The target was a phage-related tail protein from Pseudomonadota.

Target sequence: MTPTFSPAIPLDQPIARGEQTITDLKVRKPGAGELRGLKLTDVLQLDVTALATLLPRISSPTLTTADVNAMDPADLLAVGQEVQVFFLPKAQREADFPTA

Starting binder sequence: SEEEDKEIKELAKKIIEEFKEKGYPRKAFLLYNAMQVPENNEQFSEKELLEALISQLEKMKKEIKEKGLEKELAEIIEKIDKLLEIFKKQLKEQ

Folding the sequences together gives this model.
Amino acid sequence: MTPTFSPAIPLDQPIARGEQTITDLKVRKPGAGELRGLKLTDVLQLDVTALATLLPRISSPTLTTADVNAMDPADLLAVGQEVQVFFLPKAQREADFPTA
Amino acid sequence: SEEEDKEIKELAKKIIEEFKEKGYPRKAFLLYNAMQVPENNEQFSEKELLEALISQLEKMKKEIKEKGLEKELAEIIEKIDKLLEIFKKQLKEQ
Repeated sequence: MTPTFSPAIPLDQPIARGEQTITDLKVRKPGAGELRGLKLTDVLQLDVTALATLLPRISSPTLTTADVNAMDPADLLAVGQEVQVFFLPKAQREADFPTA
Repeated sequence: SEEEDKEIKELAKKIIEEFKEKGYPRKAFLLYNAMQVPENNEQFSEKELLEALISQLEKMKKEIKEKGLEKELAEIIEKIDKLLEIFKKQLKEQ
């Protein structure tokens, strides 16, 4: 597998789409093409329009724009933070609390 | 209030600096960006933002406890608690 996904991000408000219920989300590091048309500053500032464009391109399970627009703000913050860390230098990204 | 907002900024700045000093620049980065959201946000209500920030800070405290870092990060926990107190007060005023 080439892409590196974040750890599973539990959602406080699961996303329900018909028969599916999404309770956890993963995101992968976006490539340059997936950032095309987006301002990095908007992504880092957690602009909802920018995230609603980006997250469908990088999420697992795949979200729609409508899913992102309806997300609980606390969940969107948590998911957005996993995106933000992809833009830290490796040394800083890895300097985190110890794993269990 | 303007007085509370100044206190929020001062507390956040100190927490960010202490995370960097303790060797946790990832946490410092995430907190810095989270604290910018209210200043740049046009899409969420103040109540929604306060709830999201409270949730993030409580998750951060829970993680500190689960990782056994309470002693090392005691001063950070104290400042997080002060931030939570201010945000919860502001949430009640909504």

All structures and effects on binding described here were computed predictions, not measurements.

The first step changed the binder's phenylalanine 44 to tryptophan. Phe44, in a loop, had rested against the target's Val48, Pro73 and Leu76. Predicted affinity was about the same, and the starting design stayed. Tryptophan kept those contacts, reached the target's Leu46 and Leu77, and hydrogen-bonded to the Leu46 backbone. This hydrophobic patch apparently had room for a larger ring without rewarding it.

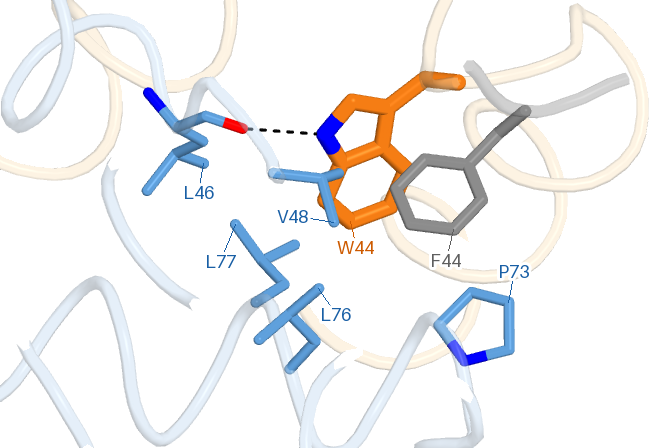
Phenylalanine 44 to tryptophan near the target's Leu46, Val48, Pro73, Leu76 and Leu77, with the old side chain gray, the new one orange and target residues blue. Each close-up shows one of several predicted models, with close polar atoms joined by dashes; the text goes by what most predictions agree on, which may be fewer bonds.

The next step paired arginine 26 to tyrosine with phenylalanine 44 to tyrosine. Arg26, on the binder's second helix, had formed salt bridges with the target's Glu82 and Asp96, touched Val85 and hydrogen-bonded to the Arg93 backbone. The pair was predicted to impair binding severely and was dropped. The binder could not be placed reliably. Losing a positive charge between acidic residues was a plausible cause, though neither substitution was tested alone.

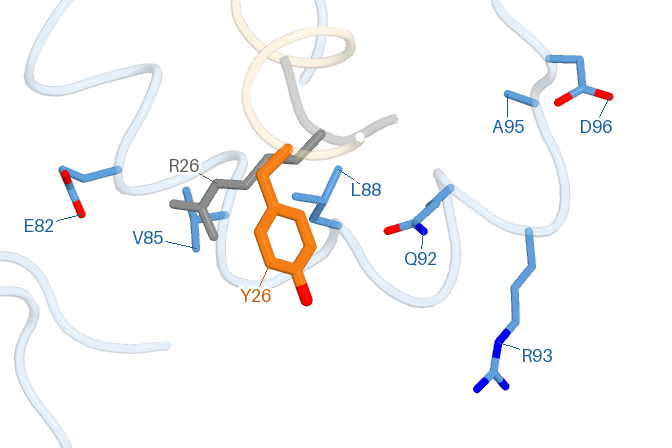
Arginine 26 to tyrosine, with the target's Glu82, Val85, Arg93 and Asp96.

On the third helix, alanine 52 was changed to serine. Its methyl group had sat against the target's Pro73 and Ala74. Predicted affinity was much lower, so alanine stayed. Serine only grazed the target's Leu77, which the binder's Gln56 no longer touched. A polar hydroxyl probably suited this close, nonpolar spot poorly.

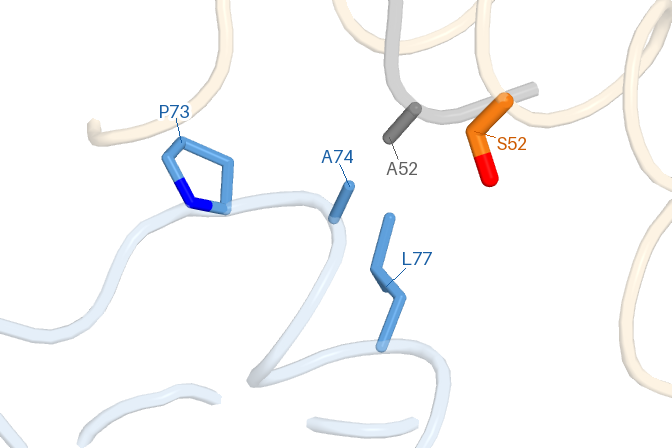
Alanine 52 to serine, with the target's Pro73, Ala74 and Leu77.

Phenylalanine 29 to histidine replaced a second-helix ring that had lain against the target's Gln84 and Leu88. It was predicted to be harmful and was not kept. Histidine still touched Leu88 and hydrogen-bonded to the target's Gln92, but left Gln84. The new bond seemingly did not make up for a smaller, less hydrophobic ring.

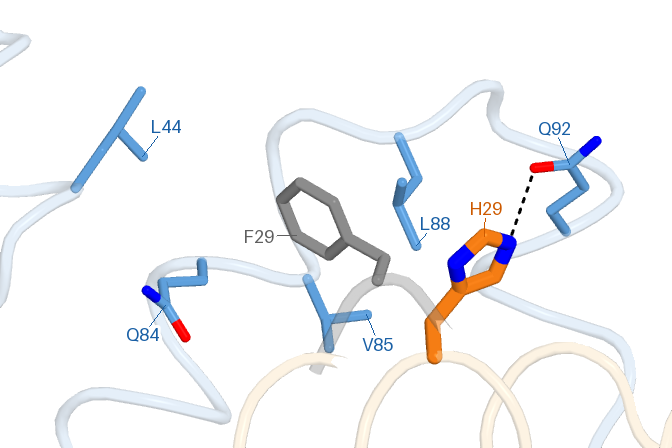
Phenylalanine 29 to histidine, with the target's Gln84, Val85, Leu88 and Gln92.

Lysine 27 to arginine came together with asparagine 33 to serine, both on the second helix. Lys27 had formed a salt bridge with the target's Asp96 and touched Phe97, while Asn33 had touched its Gln84. The pair was predicted to improve binding, and this became the best design so far. Arginine kept lysine's contacts, and serine hydrogen-bonded to Gln84 and touched the target's Gln81. The binder's Glu63 also no longer sat near the like-charged Asp96. The helix may have settled more closely, but the credit could not be divided between the substitutions.

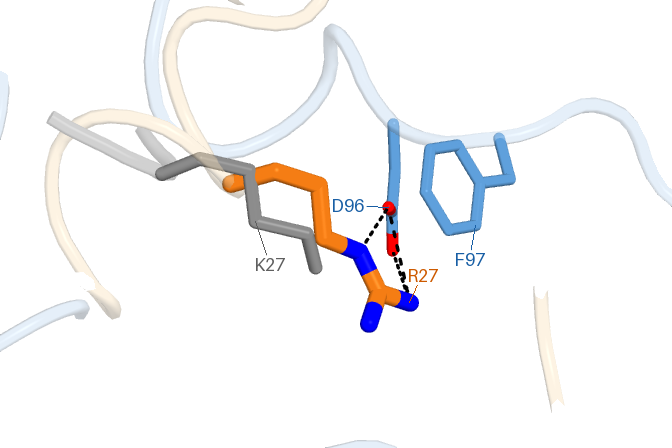
Lysine 27 to arginine, with the target's Asp96 and Phe97.

The following step combined lysine 67 to leucine with leucine 69 to serine, at the end of the third helix and in the loop beyond. Both old residues had touched the target's Phe97, and Lys67 had hydrogen-bonded to its Pro98 backbone. Predicted affinity was far lower, and both were discarded. Leu67 touched Phe97 but could not make that bond, and Ser69 had no lasting contact. The binder's Phe19 and Tyr24 also lost Phe97, suggesting that the pocket around this ring had loosened.

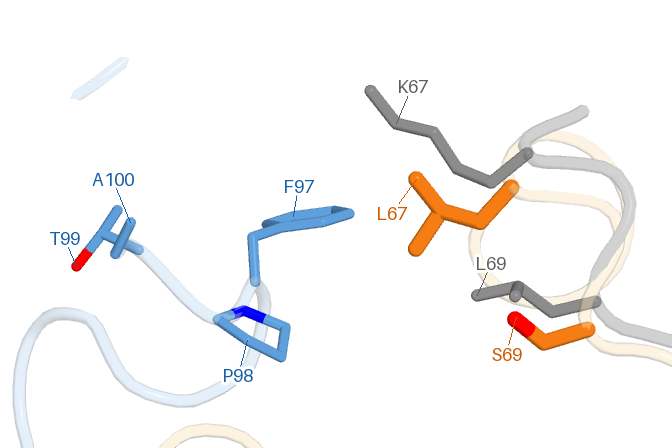
Lysine 67 to leucine and leucine 69 to serine, with the target's Phe97 and Pro98.

In the first helix, phenylalanine 19 was changed to leucine. Phe19 had been part of the pocket for the target's Phe97. This substitution was predicted to be helpful and joined the best design so far. Leucine still touched Phe97, the binder's Met60 now reached it too, and its Leu69 gained the target's Pro98. A smaller hydrophobic side chain may have let the target's ring sit more snugly.

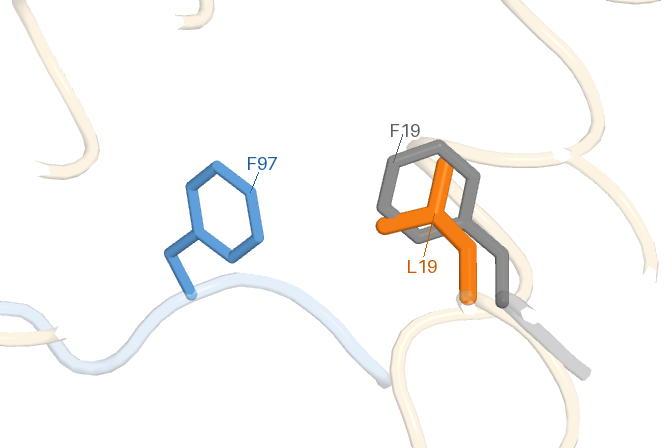
Phenylalanine 19 to leucine, with the target's Phe97.

Arginine 26 to lysine came next. Besides its salt bridges, Arg26 by now touched the target's Pro7, Val85 and Arg93 and hydrogen-bonded to the backbone at Gln92, Arg93 and Ala95. The step was predicted to be very harmful and was rejected. Lysine kept the Asp96 salt bridge but lost Glu82, Pro7 and those hydrogen bonds, while the binder's Phe29 and Leu30 left Val85. Charge alone was evidently not enough, probably because arginine's longer, forked side chain could engage several partners at once.

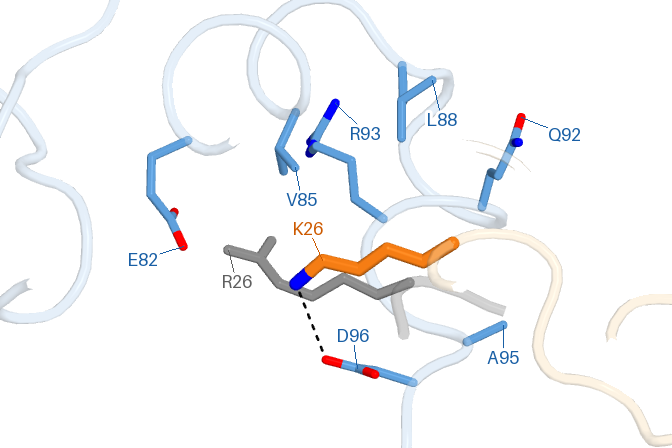
Arginine 26 to lysine, with the target's Glu82, Val85, Arg93 and Asp96.

Arginine 26 to lysine was then combined with proline 25 to leucine. Pro25, next to the arginine that bridged the target's Glu82 and Asp96, had touched its Gln92 and Ala95. Predicted affinity was lower, and neither was kept. Leu25 lost Gln92, both new residues made backbone hydrogen bonds with Ala95, and Lys26 again missed Glu82. Those bonds may explain why the loss was milder than with lysine alone.

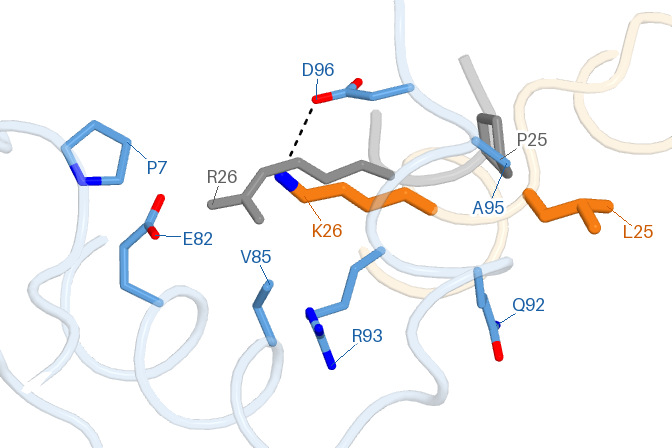
Arginine 26 to lysine and proline 25 to leucine, with the target's Glu82, Gln92, Ala95 and Asp96.

Phenylalanine 44 to tryptophan was tried again, now on the best design so far, where Phe44 touched the target's Val48, Pro73 and Leu77. This time it was predicted to impair binding greatly, so phenylalanine stayed. Tryptophan added the target's Leu76 and the bond to its Leu46 backbone, but the binder's Arg26 lost Pro7 and Gln92, and its Phe29 lost Val85. The local contacts did not explain the difference from the first step. Perhaps the larger ring shifted a binder that now sat differently.

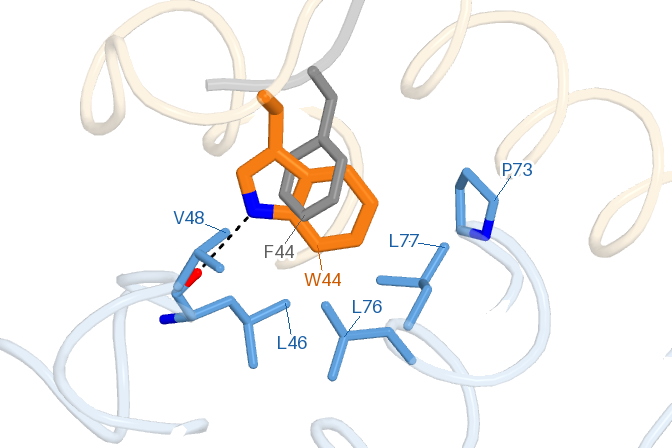
Phenylalanine 44 to tryptophan, with the target's Leu46, Val48, Pro73, Leu76 and Leu77.

Another step joined arginine 26 to lysine with arginine 27 to lysine. Both arginines had formed salt bridges with the target's Asp96, with Arg26 also reaching Glu82 and Arg27 touching Phe97. The pair was predicted to be harmful and was set aside. Lys27 preserved its predecessor's contacts, whereas Lys26 lost Glu82 and the hydrogen bond to the target's Arg93 backbone. Position 26 was the likelier cause, given the result for that substitution alone.

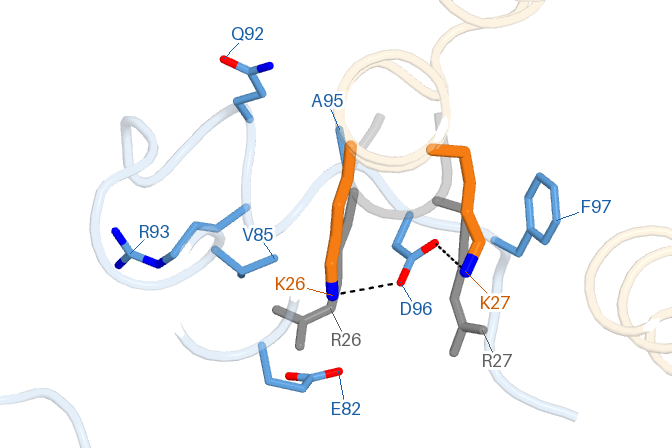
Arginine 26 to lysine and arginine 27 to lysine, with the target's Glu82, Arg93, Asp96 and Phe97.

Glutamine 56 to arginine and glutamate 63 to arginine were made together on the third helix. Gln56 had hydrogen-bonded to the target's Gln81, and Glu63 had touched its Phe97. Predicted affinity was much lower, and both were dropped. The arginines kept those contacts, and Arg56 added the target's Leu77 and Ala78, but neither found a salt bridge. The binder's Arg26 lost Pro7 and Gln92, so the added bulk may have displaced the neighboring helix.

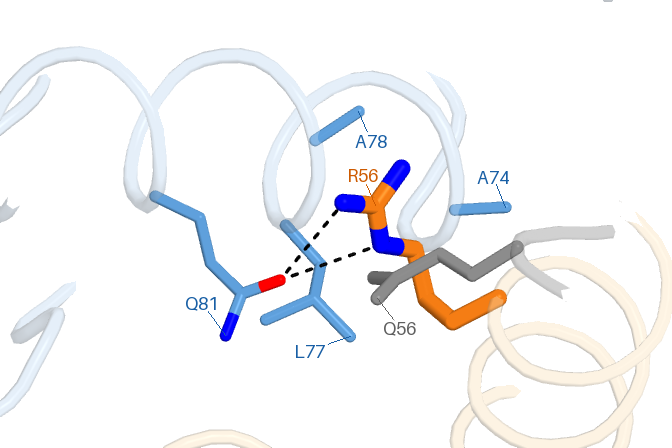
Glutamine 56 to arginine, with the target's Leu77, Ala78 and Gln81.

Arginine 26 to valine put a short, branched residue where arginine had linked the target's Glu82, Asp96 and Arg93 backbone. It was predicted to impair binding heavily and was rejected. Valine touched the target's Leu88, Gln92, Arg93 and Asp96, with a backbone hydrogen bond to Asp96. Nonpolar contact apparently could not replace the salt bridges.

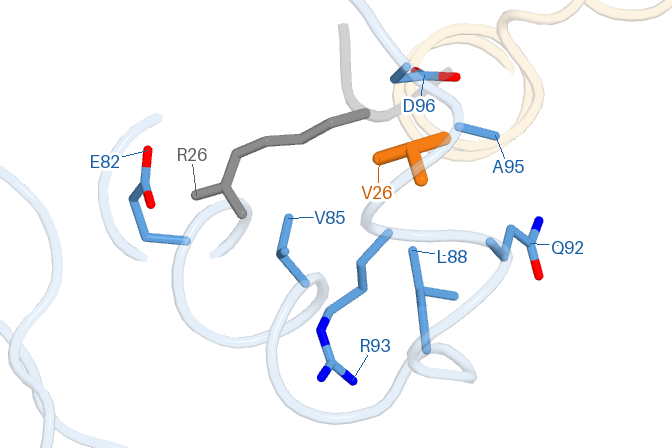
Arginine 26 to valine, with the target's Glu82, Leu88, Gln92, Arg93 and Asp96.

Glutamate 42 to lysine, in a loop, accompanied phenylalanine 87 to threonine, in the fourth helix. Neither old residue had made steady contact with the target. Predicted affinity was higher, and this became the best design so far. The new residues also stayed off the target, although the binder's Lys59 gained a salt bridge with the target's Asp75 and its Leu30 lost Val85. The contacts offered no clear explanation. A more positive charge near an acidic target, or altered packing within the binder, might have contributed.

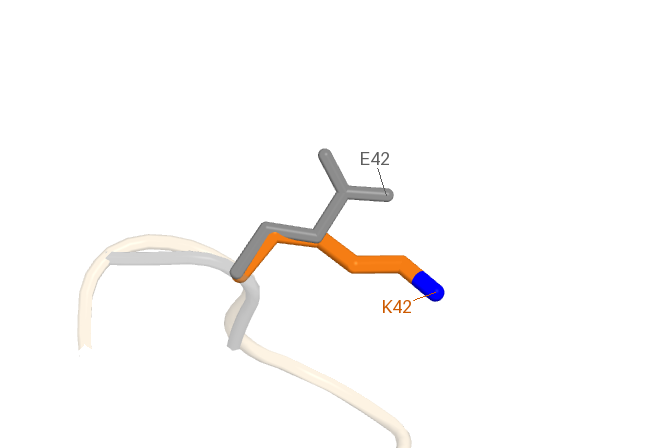
Glutamate 42 to lysine, with no target residue close enough to be drawn.

Lysine 67 to glutamate reversed the charge of a residue that had touched the target's Phe97 and hydrogen-bonded to its Pro98 backbone. The substitution was predicted to be harmful, so lysine stayed. Glutamate had no lasting hold on the target. Like the leucine tried earlier, it could not donate a side-chain hydrogen bond, which probably mattered here.

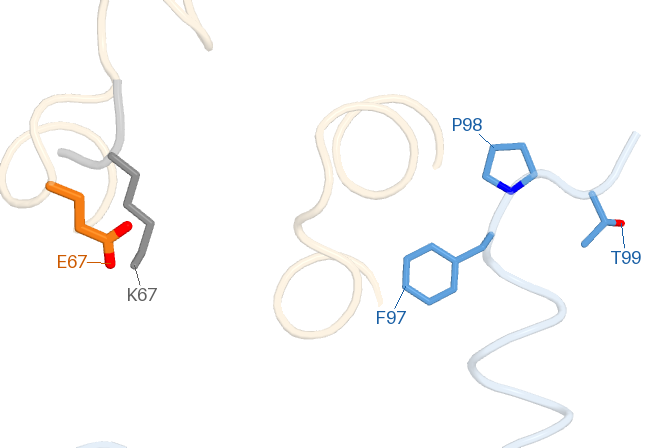
Lysine 67 to glutamate, with the target's Phe97, Pro98 and Thr99.

Arginine 26 to asparagine was paired with glutamate 63 to aspartate. In this design Arg26 had a salt bridge with the target's Glu82 and lay against Asp96, while Glu63 touched its Phe97. Predicted affinity was far lower, and neither was kept. No trustworthy binding arrangement emerged. A short, neutral residue at 26 probably could not hold Glu82, though the aspartate may have shared the blame.

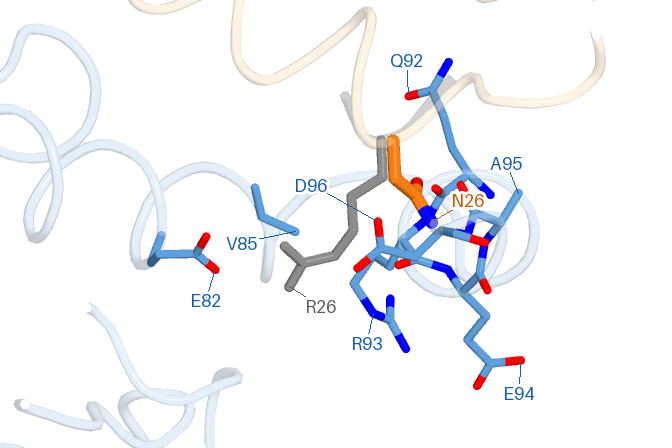
Arginine 26 to asparagine, laid onto the earlier design's pose, with the target's Glu82, Arg93 and Asp96.

Arginine 26 to phenylalanine was made with alanine 52 to leucine. Arg26 had held the target's Glu82 and Arg93 backbone, and Ala52 had touched its Ala74. The pair was predicted to be severely harmful and was discarded. The binder's position was again uncertain, leaving no contacts to interpret. Either the lost charge at 26 or crowding at 52 could have been responsible.

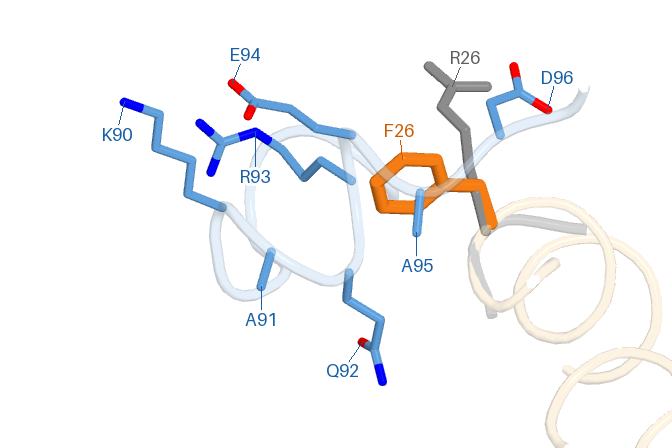
Arginine 26 to phenylalanine, laid onto the earlier design's pose, with the target's Gln92, Arg93, Ala95 and Asp96.

Arginine 27 to lysine was next combined with asparagine 41 to arginine. Arg27 had engaged the target's Asp96 and Phe97, and Asn41, in a loop, had hydrogen-bonded to the target's backbone at Gln45 and Leu46. The step was predicted to impair binding and was not carried forward. Lys27 kept the salt bridge but lost Phe97. Arg41 exchanged the backbone bonds for salt bridges with the target's Asp42 and Asp47 and a bond to Gln45. These gains apparently did not offset the losses, which included the hold of the binder's Arg26 on Ala95.

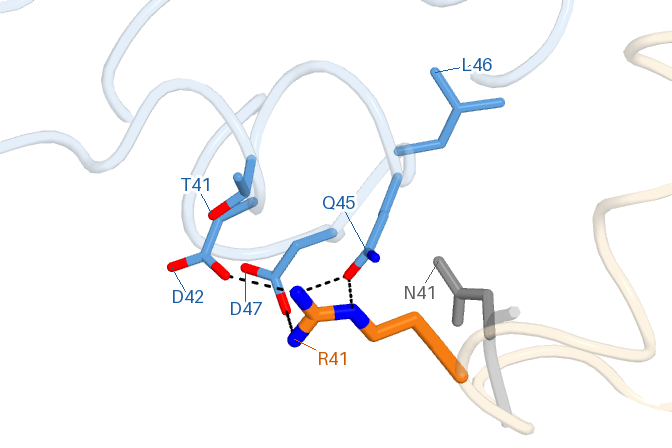
Asparagine 41 to arginine, with the target's Asp42, Gln45, Leu46 and Asp47.

Arginine 27 to histidine was tried with serine 55 to threonine. Arg27 had formed a salt bridge with the target's Asp96, and Ser55, on the third helix, had hydrogen-bonded to its Asp12. Predicted affinity was much lower, and both were dropped. Threonine kept its bond. Histidine touched Asp96 and the target's Phe97 without a salt bridge, and the binder's Arg26 lost Pro7 and Arg93. The missing charge at 27 was the likelier cause, though it was not isolated.

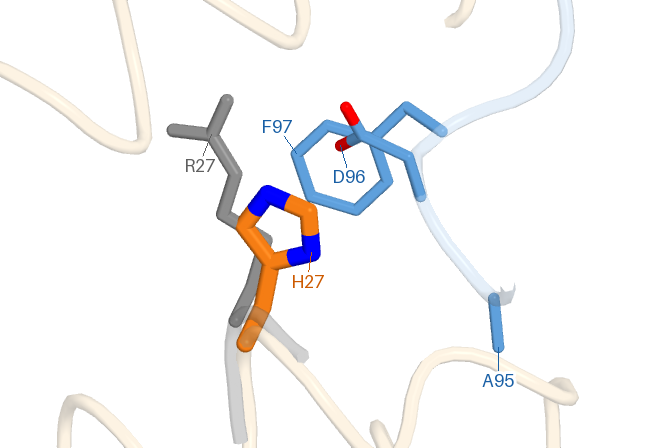
Arginine 27 to histidine, with the target's Ala95, Asp96 and Phe97.

The best design overall carried phenylalanine 19 to leucine, lysine 27 to arginine, asparagine 33 to serine, glutamate 42 to lysine and phenylalanine 87 to threonine. Its predicted affinity was far higher than the starting design's, and its interface was modelled with confidence.

Final binder sequence: SEEEDKEIKELAKKIIEELKEKGYPRRAFLLYSAMQVPENNKQFSEKELLEALISQLEKMKKEIKEKGLEKELAEIIEKIDKLLEITKKQLKEQ

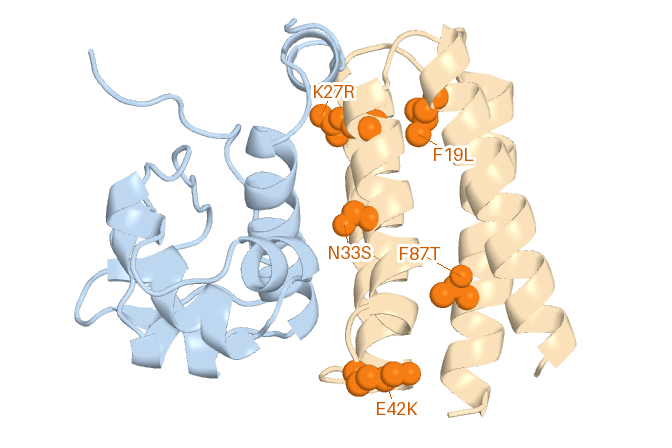
The final complex, with the target pale blue, the binder pale orange and side chains that differ from the start as orange spheres.

The predictions favored a binder that gripped the target's Arg93 to Pro98 stretch and nearby Glu82. Position 26 needed arginine, as every variant without it fared worse, even those with lysine. Position 27 favored a positive side chain for the target's Asp96. The target's Phe97 suited a largely hydrophobic pocket, lined in the final design by the binder's Tyr24, Met60, Ile64, Leu69 and Leu73, with Lys67 bonding to the Pro98 backbone. Leucine was preferred over phenylalanine at nearby position 19.

Elsewhere, the predictions favored phenylalanine at 29 against the target's Leu88, phenylalanine at 44 against its Val48, Pro73 and Leu77, and alanine at 52 against its Ala74. The binder's Ser33, Asn41, Ser55, Gln56 and Lys59 supplied polar contacts around these patches. The things to avoid were polar replacements at 29 and 52, an acidic residue at 67, and larger side chains that added local contacts while loosening the hold of the binder's Arg26.